# Nanobody substitutions against a DUF3310 domain-containing protein

The target is a bacterial DUF3310 domain-containing protein, or one domain of it: MPDSAQQHDIIEKSPHYNTRSVEAIHFIRHMDFATGNAFKYIWRFGLKDTTGLERGKRNYYIKNALIYRPNFVSEDVGYCMIRMLSAMAEEFERDQFELLVALISASMGDYELLIARARQLELFPIAAEHLLLNGG

Starting nanobody, numbered sequentially along the chain: QGQLVESGGGLVQPGGSLRLSCADAGSNFEKHPHAWYRQAPGKERELVARIIGEVFDYYADFVKGRFTISRDNAKSTLYLQMNSLKPEDTAMYYCARIEYGNPQRSYYWGQGTRVTVSA

The predicted pose of the binder on its target:
């Protein structure tokens, strides 16, 4: 396992490589279905180059997370994930990085960042009142 | 334990700068995220910026590169450098420590420091 990761790190990193790498699985395997799938789509496709189908799936999983508020990731694991992602921050577009952090935070039960990003993404006919009641 | 104290607010002209500080006497300062919020008269409190470790993970759209969040772990102090200030930045500014804990996250707030930007 460590040897695979080390060989992976030796390969020249490119934007497309990061969107499809085993590195994403190191985050996703800890997350619930909704935040994990949203994370996968954002990681692989970003926000600018997303097709209508991928955008629809991304938005579906974000809305699902905002409705049900899963909380599968422990504080210690979630912070480890955020610090690992932060060390890679330059590999992502800024809005992409911020949404990935918001999804990890959400998976730990902290939905404030994801709510703010959902507003920016205009996901709001369905969730506005639910967000106010559940987001504190 | 857990007391936060803001300082550095004041009256400044448009285009000016201020540096806000927040001393956090709580334990494990560097383990927890910290944030700046603001509340203008008649408005709801809003998140300005958030930092985890040495990396920010949020700036509000209205910041537009004018503010920088940072912290000094040795001094257990959070900072907000505010440049190119505008009258609409006039607000009470609060620092917060966010503790993820069993079972729900908790926010620990300071008293606030007032920033007034007037021509």
């Amino acid at each position: 396992m460590p040897d695979s990761a080390q060989q992976h790190d030796i390969i020249e990193k490119s934007p497309h490589y990061n969107t499809r790498s085993v590195e994403a699985i190191h985050f996703i395997r800890h997350m619930d279905f909704a935040t994990g799938n949203a994370f996968k789509y954002i990681w692989r496709f970003g926000l600018k180059d997303t097709t209508g189908l991928e955008r629809g799936k991304r938005n579906y999983y974000i809305k699902n997370a905002l409705i049900y508020r899963p909380n599968f990731v422990s504080e210690d694991v979630g912070y480890c994930m955020i610090r690992m992602l932060s060390a890679m921050a330059e590999e992502f577009e800024r809005d992409q990085f911020e949404l990935l952090v918001a999804l990890i935070s959400a998976s730990m039960g902290d939905y404030e960042l994801l709510i703010a990003r959902a507003r920016q993404l205009e996901l709001f006919p369905i969730a506005a009142e639910h967000l106010l009641l559940n987001g504190g | 334990q857990g007391q936060l104290v803001e300082s550095g607010g004041g009256l400044v002209q448009p285009g000016g700068s201020l540096r806000l500080s927040c001393a956090d006497a709580g334990s494990n300062f560097e383990k927890h995220p910290h944030a700046w919020y603001r509340q203008a008269p008649g408005k709801e409190r809003e998140l300005v910026a958030r930092i985890i470790g040495e990396v920010f993970d949020y700036y509000a759209d209205f910041v537009k590169g004018r503010f920088t969040i940072s912290r000094d772990n040795a001094k257990s102090t959070l900072y907000l450098q505010m440049n190119s200030l505008k009258p609409e930045d006039t607000a009470m500014y609060y620092c917060a420590r966010i503790e993820y804990g069993n079972p729900q996250r908790s926010y620990y707030w300071g008293q606030g420091t007032r920033v007034t930007v007037s021509a």

All structures and binding outcomes here are computed; none of these nanobodies has been made or assayed.

## 1. Y58D/R105N

Problem: How does the starting nanobody respond to Y58D/R105N, in CDR2 and CDR3?

Solution: The pair is computed to be strongly unfavorable, so the start remains the incumbent. Originally, Y58 rests on target L113, A116 and R117, while R105 forms a salt bridge with target D110 and hydrogen-bonds to the G109 backbone. The mutant cannot be placed reliably on the target, and neither substitution can be blamed alone.

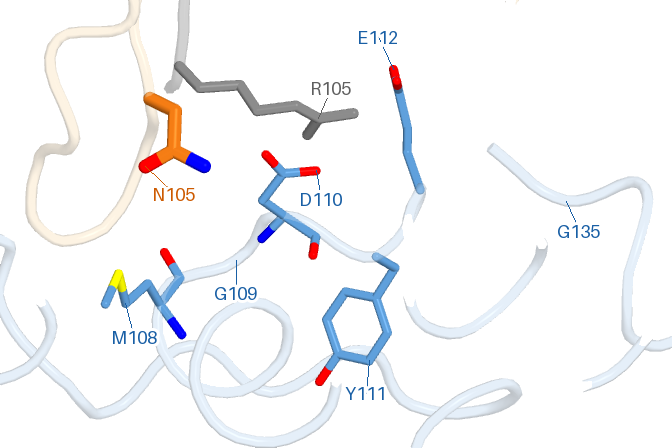
R105N near target G109 and D110, with the old side chain gray, the new one orange and target residues blue. Here and below, any dashes link polar atoms that lie close in one sampled model; the text goes by what most predictions agree on, which may be fewer bonds.

## 2. P33A

Problem: What follows from P33A in CDR1?

Solution: A large predicted loss. P33 lies against target Y79, and with alanine the binding geometry becomes uncertain. Proline may supply both a surface for the aromatic ring and stiffness for the loop.

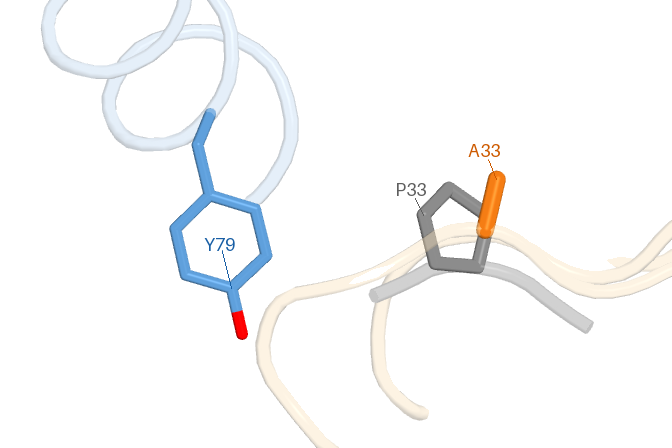
P33A beside target Y79.

## 3. G53L

Problem: What does adding a CDR2 side chain through G53L do?

Solution: It brings a large predicted gain, and this mutant becomes the incumbent. Glycine only grazes target R83, whereas leucine presses against both Y79 and R83, probably burying more nonpolar surface. Binder K31 also picks up target E75 and Y79, although binder F56 leaves target R94.

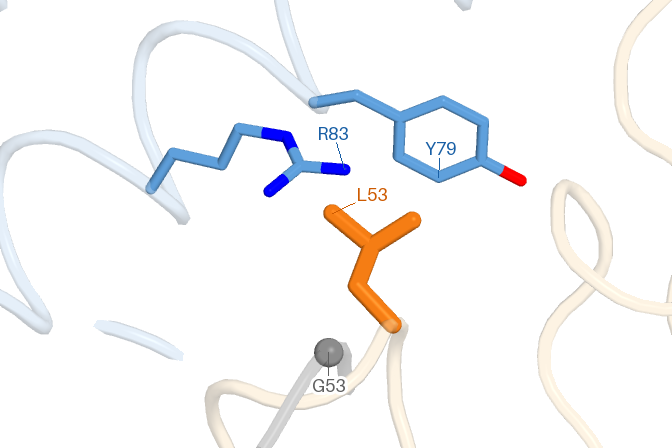
G53L with target Y79 and R83.

## 4. Y107L

Problem: How does Y107L in CDR3 fare?

Solution: It is computed to be neutral, and the incumbent stays. Tyrosine touches and hydrogen-bonds to target D110; leucine makes no lasting contact. Binder R105 loses its salt bridge to D110 too, suggesting that these interactions are dispensable.

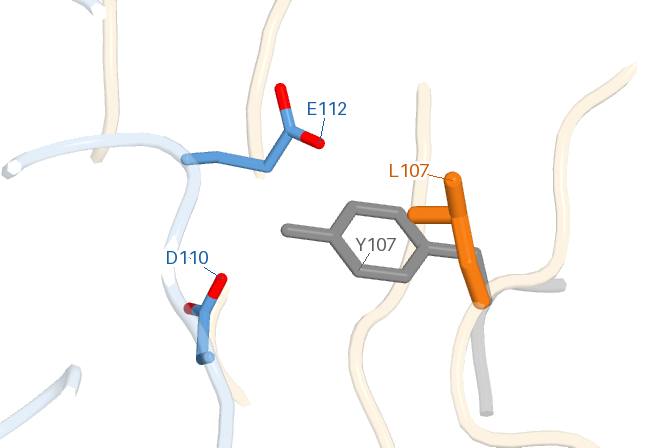
Y107L near target D110 and E112.

## 5. V55Q

Problem: What happens when V55Q puts a longer, polar side chain in CDR2?

Solution: The result is a predicted loss. Glutamine keeps the backbone hydrogen bond to target S86 but lacks valine's packing there, and binder K31 loses contacts with target E75 and Y79. A compact side chain may fit better.

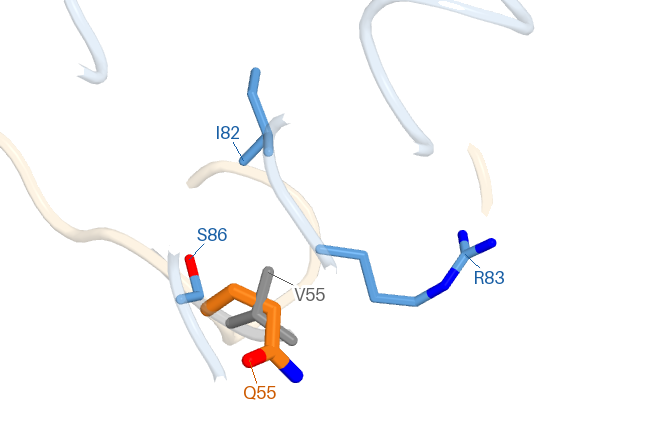
V55Q with target I82, R83 and S86.

## 6. V55I

Problem: And V55I, which adds a single carbon at that position?

Solution: This too is computed to be unfavorable, so V55 stays. Isoleucine meets target I82 and R83 but gives up both contacts with S86. Both replacements lose packing against S86, which suggests that valine's fit there matters.

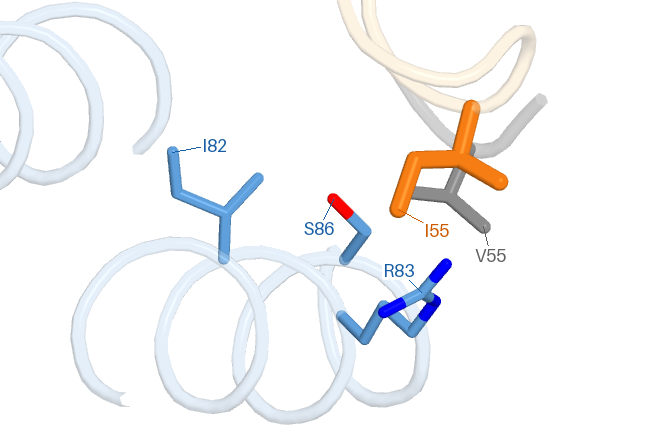
V55I with target I82, R83 and S86.

## 7. R105N

Problem: What does R105N in CDR3 do on the G53L background?

Solution: It is computed to be favorable and joins the incumbent. Arginine's salt bridge to target D110 gives way to hydrogen bonds with the backbone of target M108 and G109, which a short amide may suit better. Framework E44 and L47 gain contacts with target R119 and A116, respectively. This casts suspicion on Y58D in the first mutant, though the backgrounds differ.

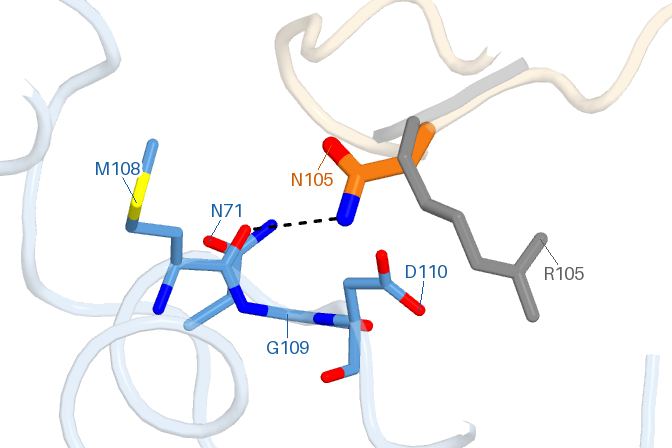
R105N beside target M108, G109 and D110.

## 8. D57T/N105A

Problem: How does D57T/N105A, spanning CDR2 and CDR3, compare?

Solution: A predicted gain makes it the new incumbent. T57 retains aspartate's backbone hydrogen bond to target R94. A105 replaces asparagine's bonds with a main-chain hydrogen bond to target G109 and nestles against D110, while binder N102 gains a bond to target N71. Alanine may let the loops approach more closely, but the credit belongs to the pair.

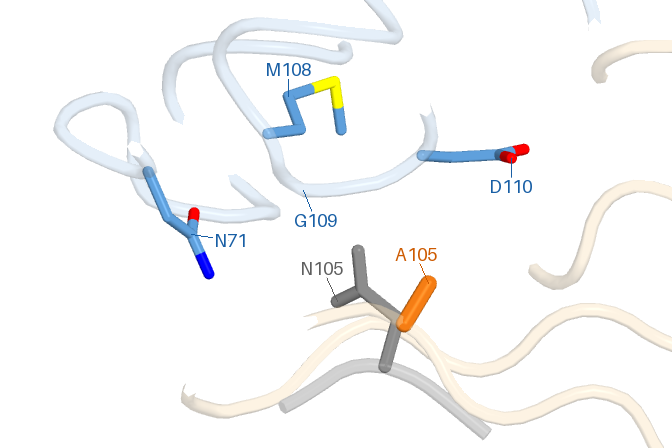
N105A with target N71, M108, G109 and D110.

## 9. R50H

Problem: What is the effect of R50H in CDR2?

Solution: Predicted binding hardly moves, and R50 is retained. Histidine trades the salt bridge with target D110 for packing against L113, perhaps an even exchange.

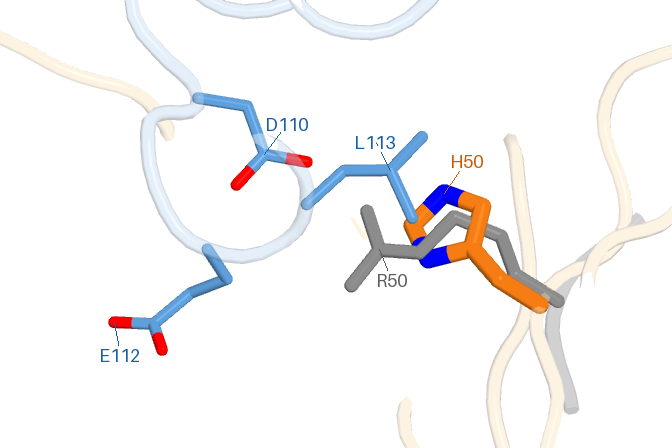
R50H near target D110, E112 and L113.

## 10. I98Y/N102L

Problem: What comes of I98Y/N102L, both in CDR3?

Solution: Together they give a predicted loss. Y98 leans on target D110, which isoleucine only brushes, and L102 touches target N71 without asparagine's hydrogen bond. Binder A105 loses its hold on target G109 and D110. The bulky tyrosine may displace its neighbors, though the two effects are not separated.

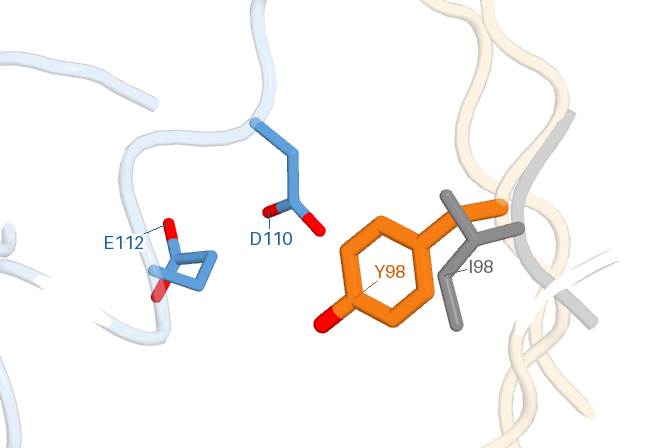
I98Y beside target D110 and E112.

## 11. N102S

Problem: How does the shorter polar side chain of N102S fare?

Solution: It is computed to be neutral, leaving the incumbent in place. Serine scarcely reaches target N71, so asparagine's hydrogen bond appears inessential. Losing that bond is therefore unlikely to explain the previous mutant by itself.

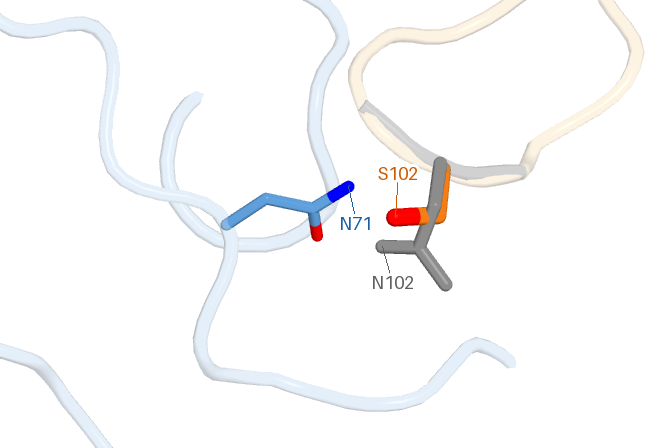
N102S with target N71.

## 12. Y59D

Problem: What happens when Y59D puts an acid in CDR2?

Solution: There is no appreciable predicted change, and Y59 stays. Neither residue contacts the target consistently, which may explain the tolerance. Framework L47 newly touches target L113, without evident benefit.

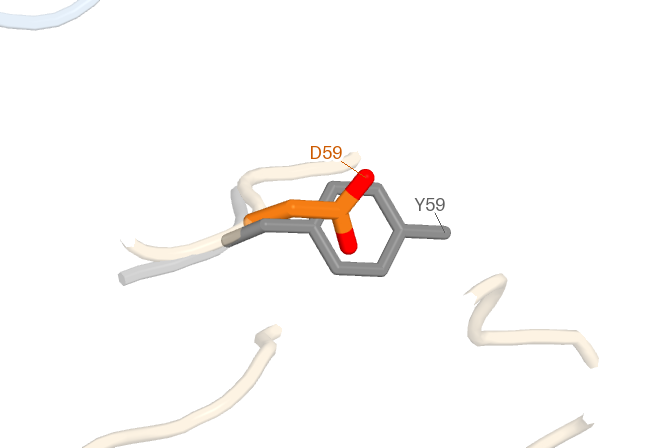
Y59D, with no target residue close enough to draw.

## 13. Q104S

Problem: What does Q104S in CDR3 do?

Solution: Predicted binding stays level, so Q104 is kept. Glutamine hydrogen-bonds to the backbone of target R69 and rests on G109; serine merely skims N71 and G109. A new salt bridge from framework E44 to target R119 may compensate.

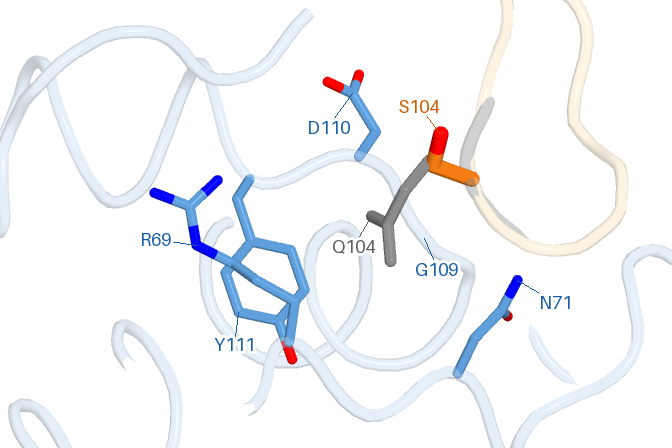
Q104S near target R69, N71 and G109.

## 14. Y58N/G101L

Problem: How does Y58N/G101L, in CDR2 and CDR3, compare?

Solution: It is computed to be strongly unfavorable. In the incumbent, Y58 covers target L113 and R117 and hydrogen-bonds to Q120, while the G101 backbone bonds to target N71. The mutant yields no dependable model of the complex. Removing the ring, crowding the loop, or both could be responsible.

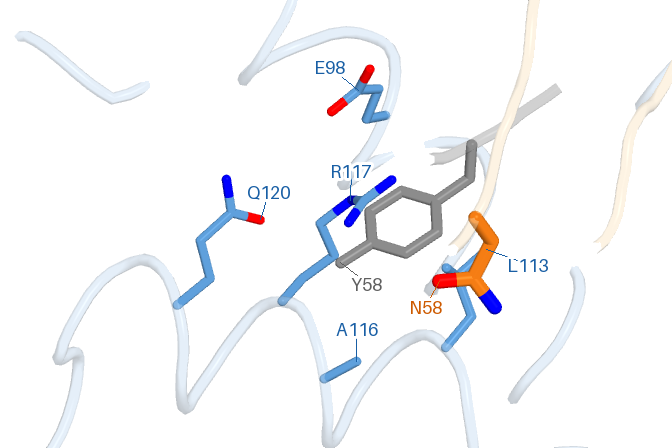
Y58N with target L113, A116, R117 and Q120.

## 15. K31R/I52M

Problem: What results from K31R/I52M, in CDR1 and CDR2?

Solution: Neither a predicted gain nor a loss, and the incumbent stands. R31 keeps lysine's contacts with target E75, D76 and Y79 and adds a salt bridge to E75. M52 sits on target I82 as isoleucine does. The conserved chemistry plausibly explains the tie, despite new hydrogen bonds from binder R50 and Y100 to target S105.

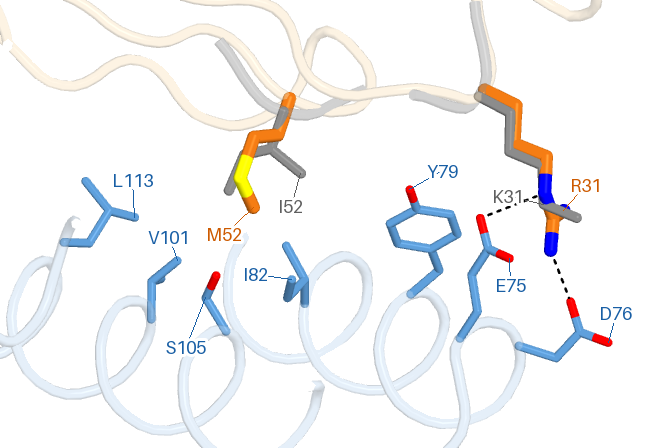
K31R/I52M with target E75, D76, Y79 and I82.

## What the predictions favor

The best design carries G53L/D57T/R105A, a large predicted gain over the start: QGQLVESGGGLVQPGGSLRLSCADAGSNFEKHPHAWYRQAPGKERELVARIILEVFTYYADFVKGRFTISRDNAKSTLYLQMNSLKPEDTAMYYCARIEYGNPQASYYWGQGTRVTVSA

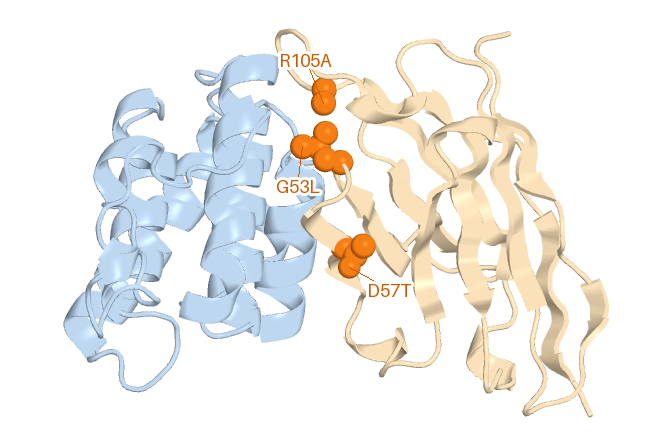
The final complex, with the target pale blue, the binder pale orange and side chains that differ from the start as orange spheres.

Along the target helix bearing Y79, I82, R83 and S86, the predictions favor closely fitted nonpolar binder residues: proline at 33, leucine at 53 and valine at 55. Binder position 52 adds a nonpolar contact, and a positive side chain at 31 faces acidic target E75 and D76. Aromatic binder residues F56, Y58 and Y100 cover further surface, though none is varied alone.

At the target's G109–D110 loop, the predictions prefer a small, uncharged residue at binder position 105: asparagine over arginine, and better still alanine paired with T57. Binder positions 50, 59, 102, 104 and 107 tolerate the single substitutions tried.

The predictions argue against P33A, enlarging V55, and the I98Y/N102L pair. They also support keeping Y58, since both double mutants with a small polar residue there show large computed losses.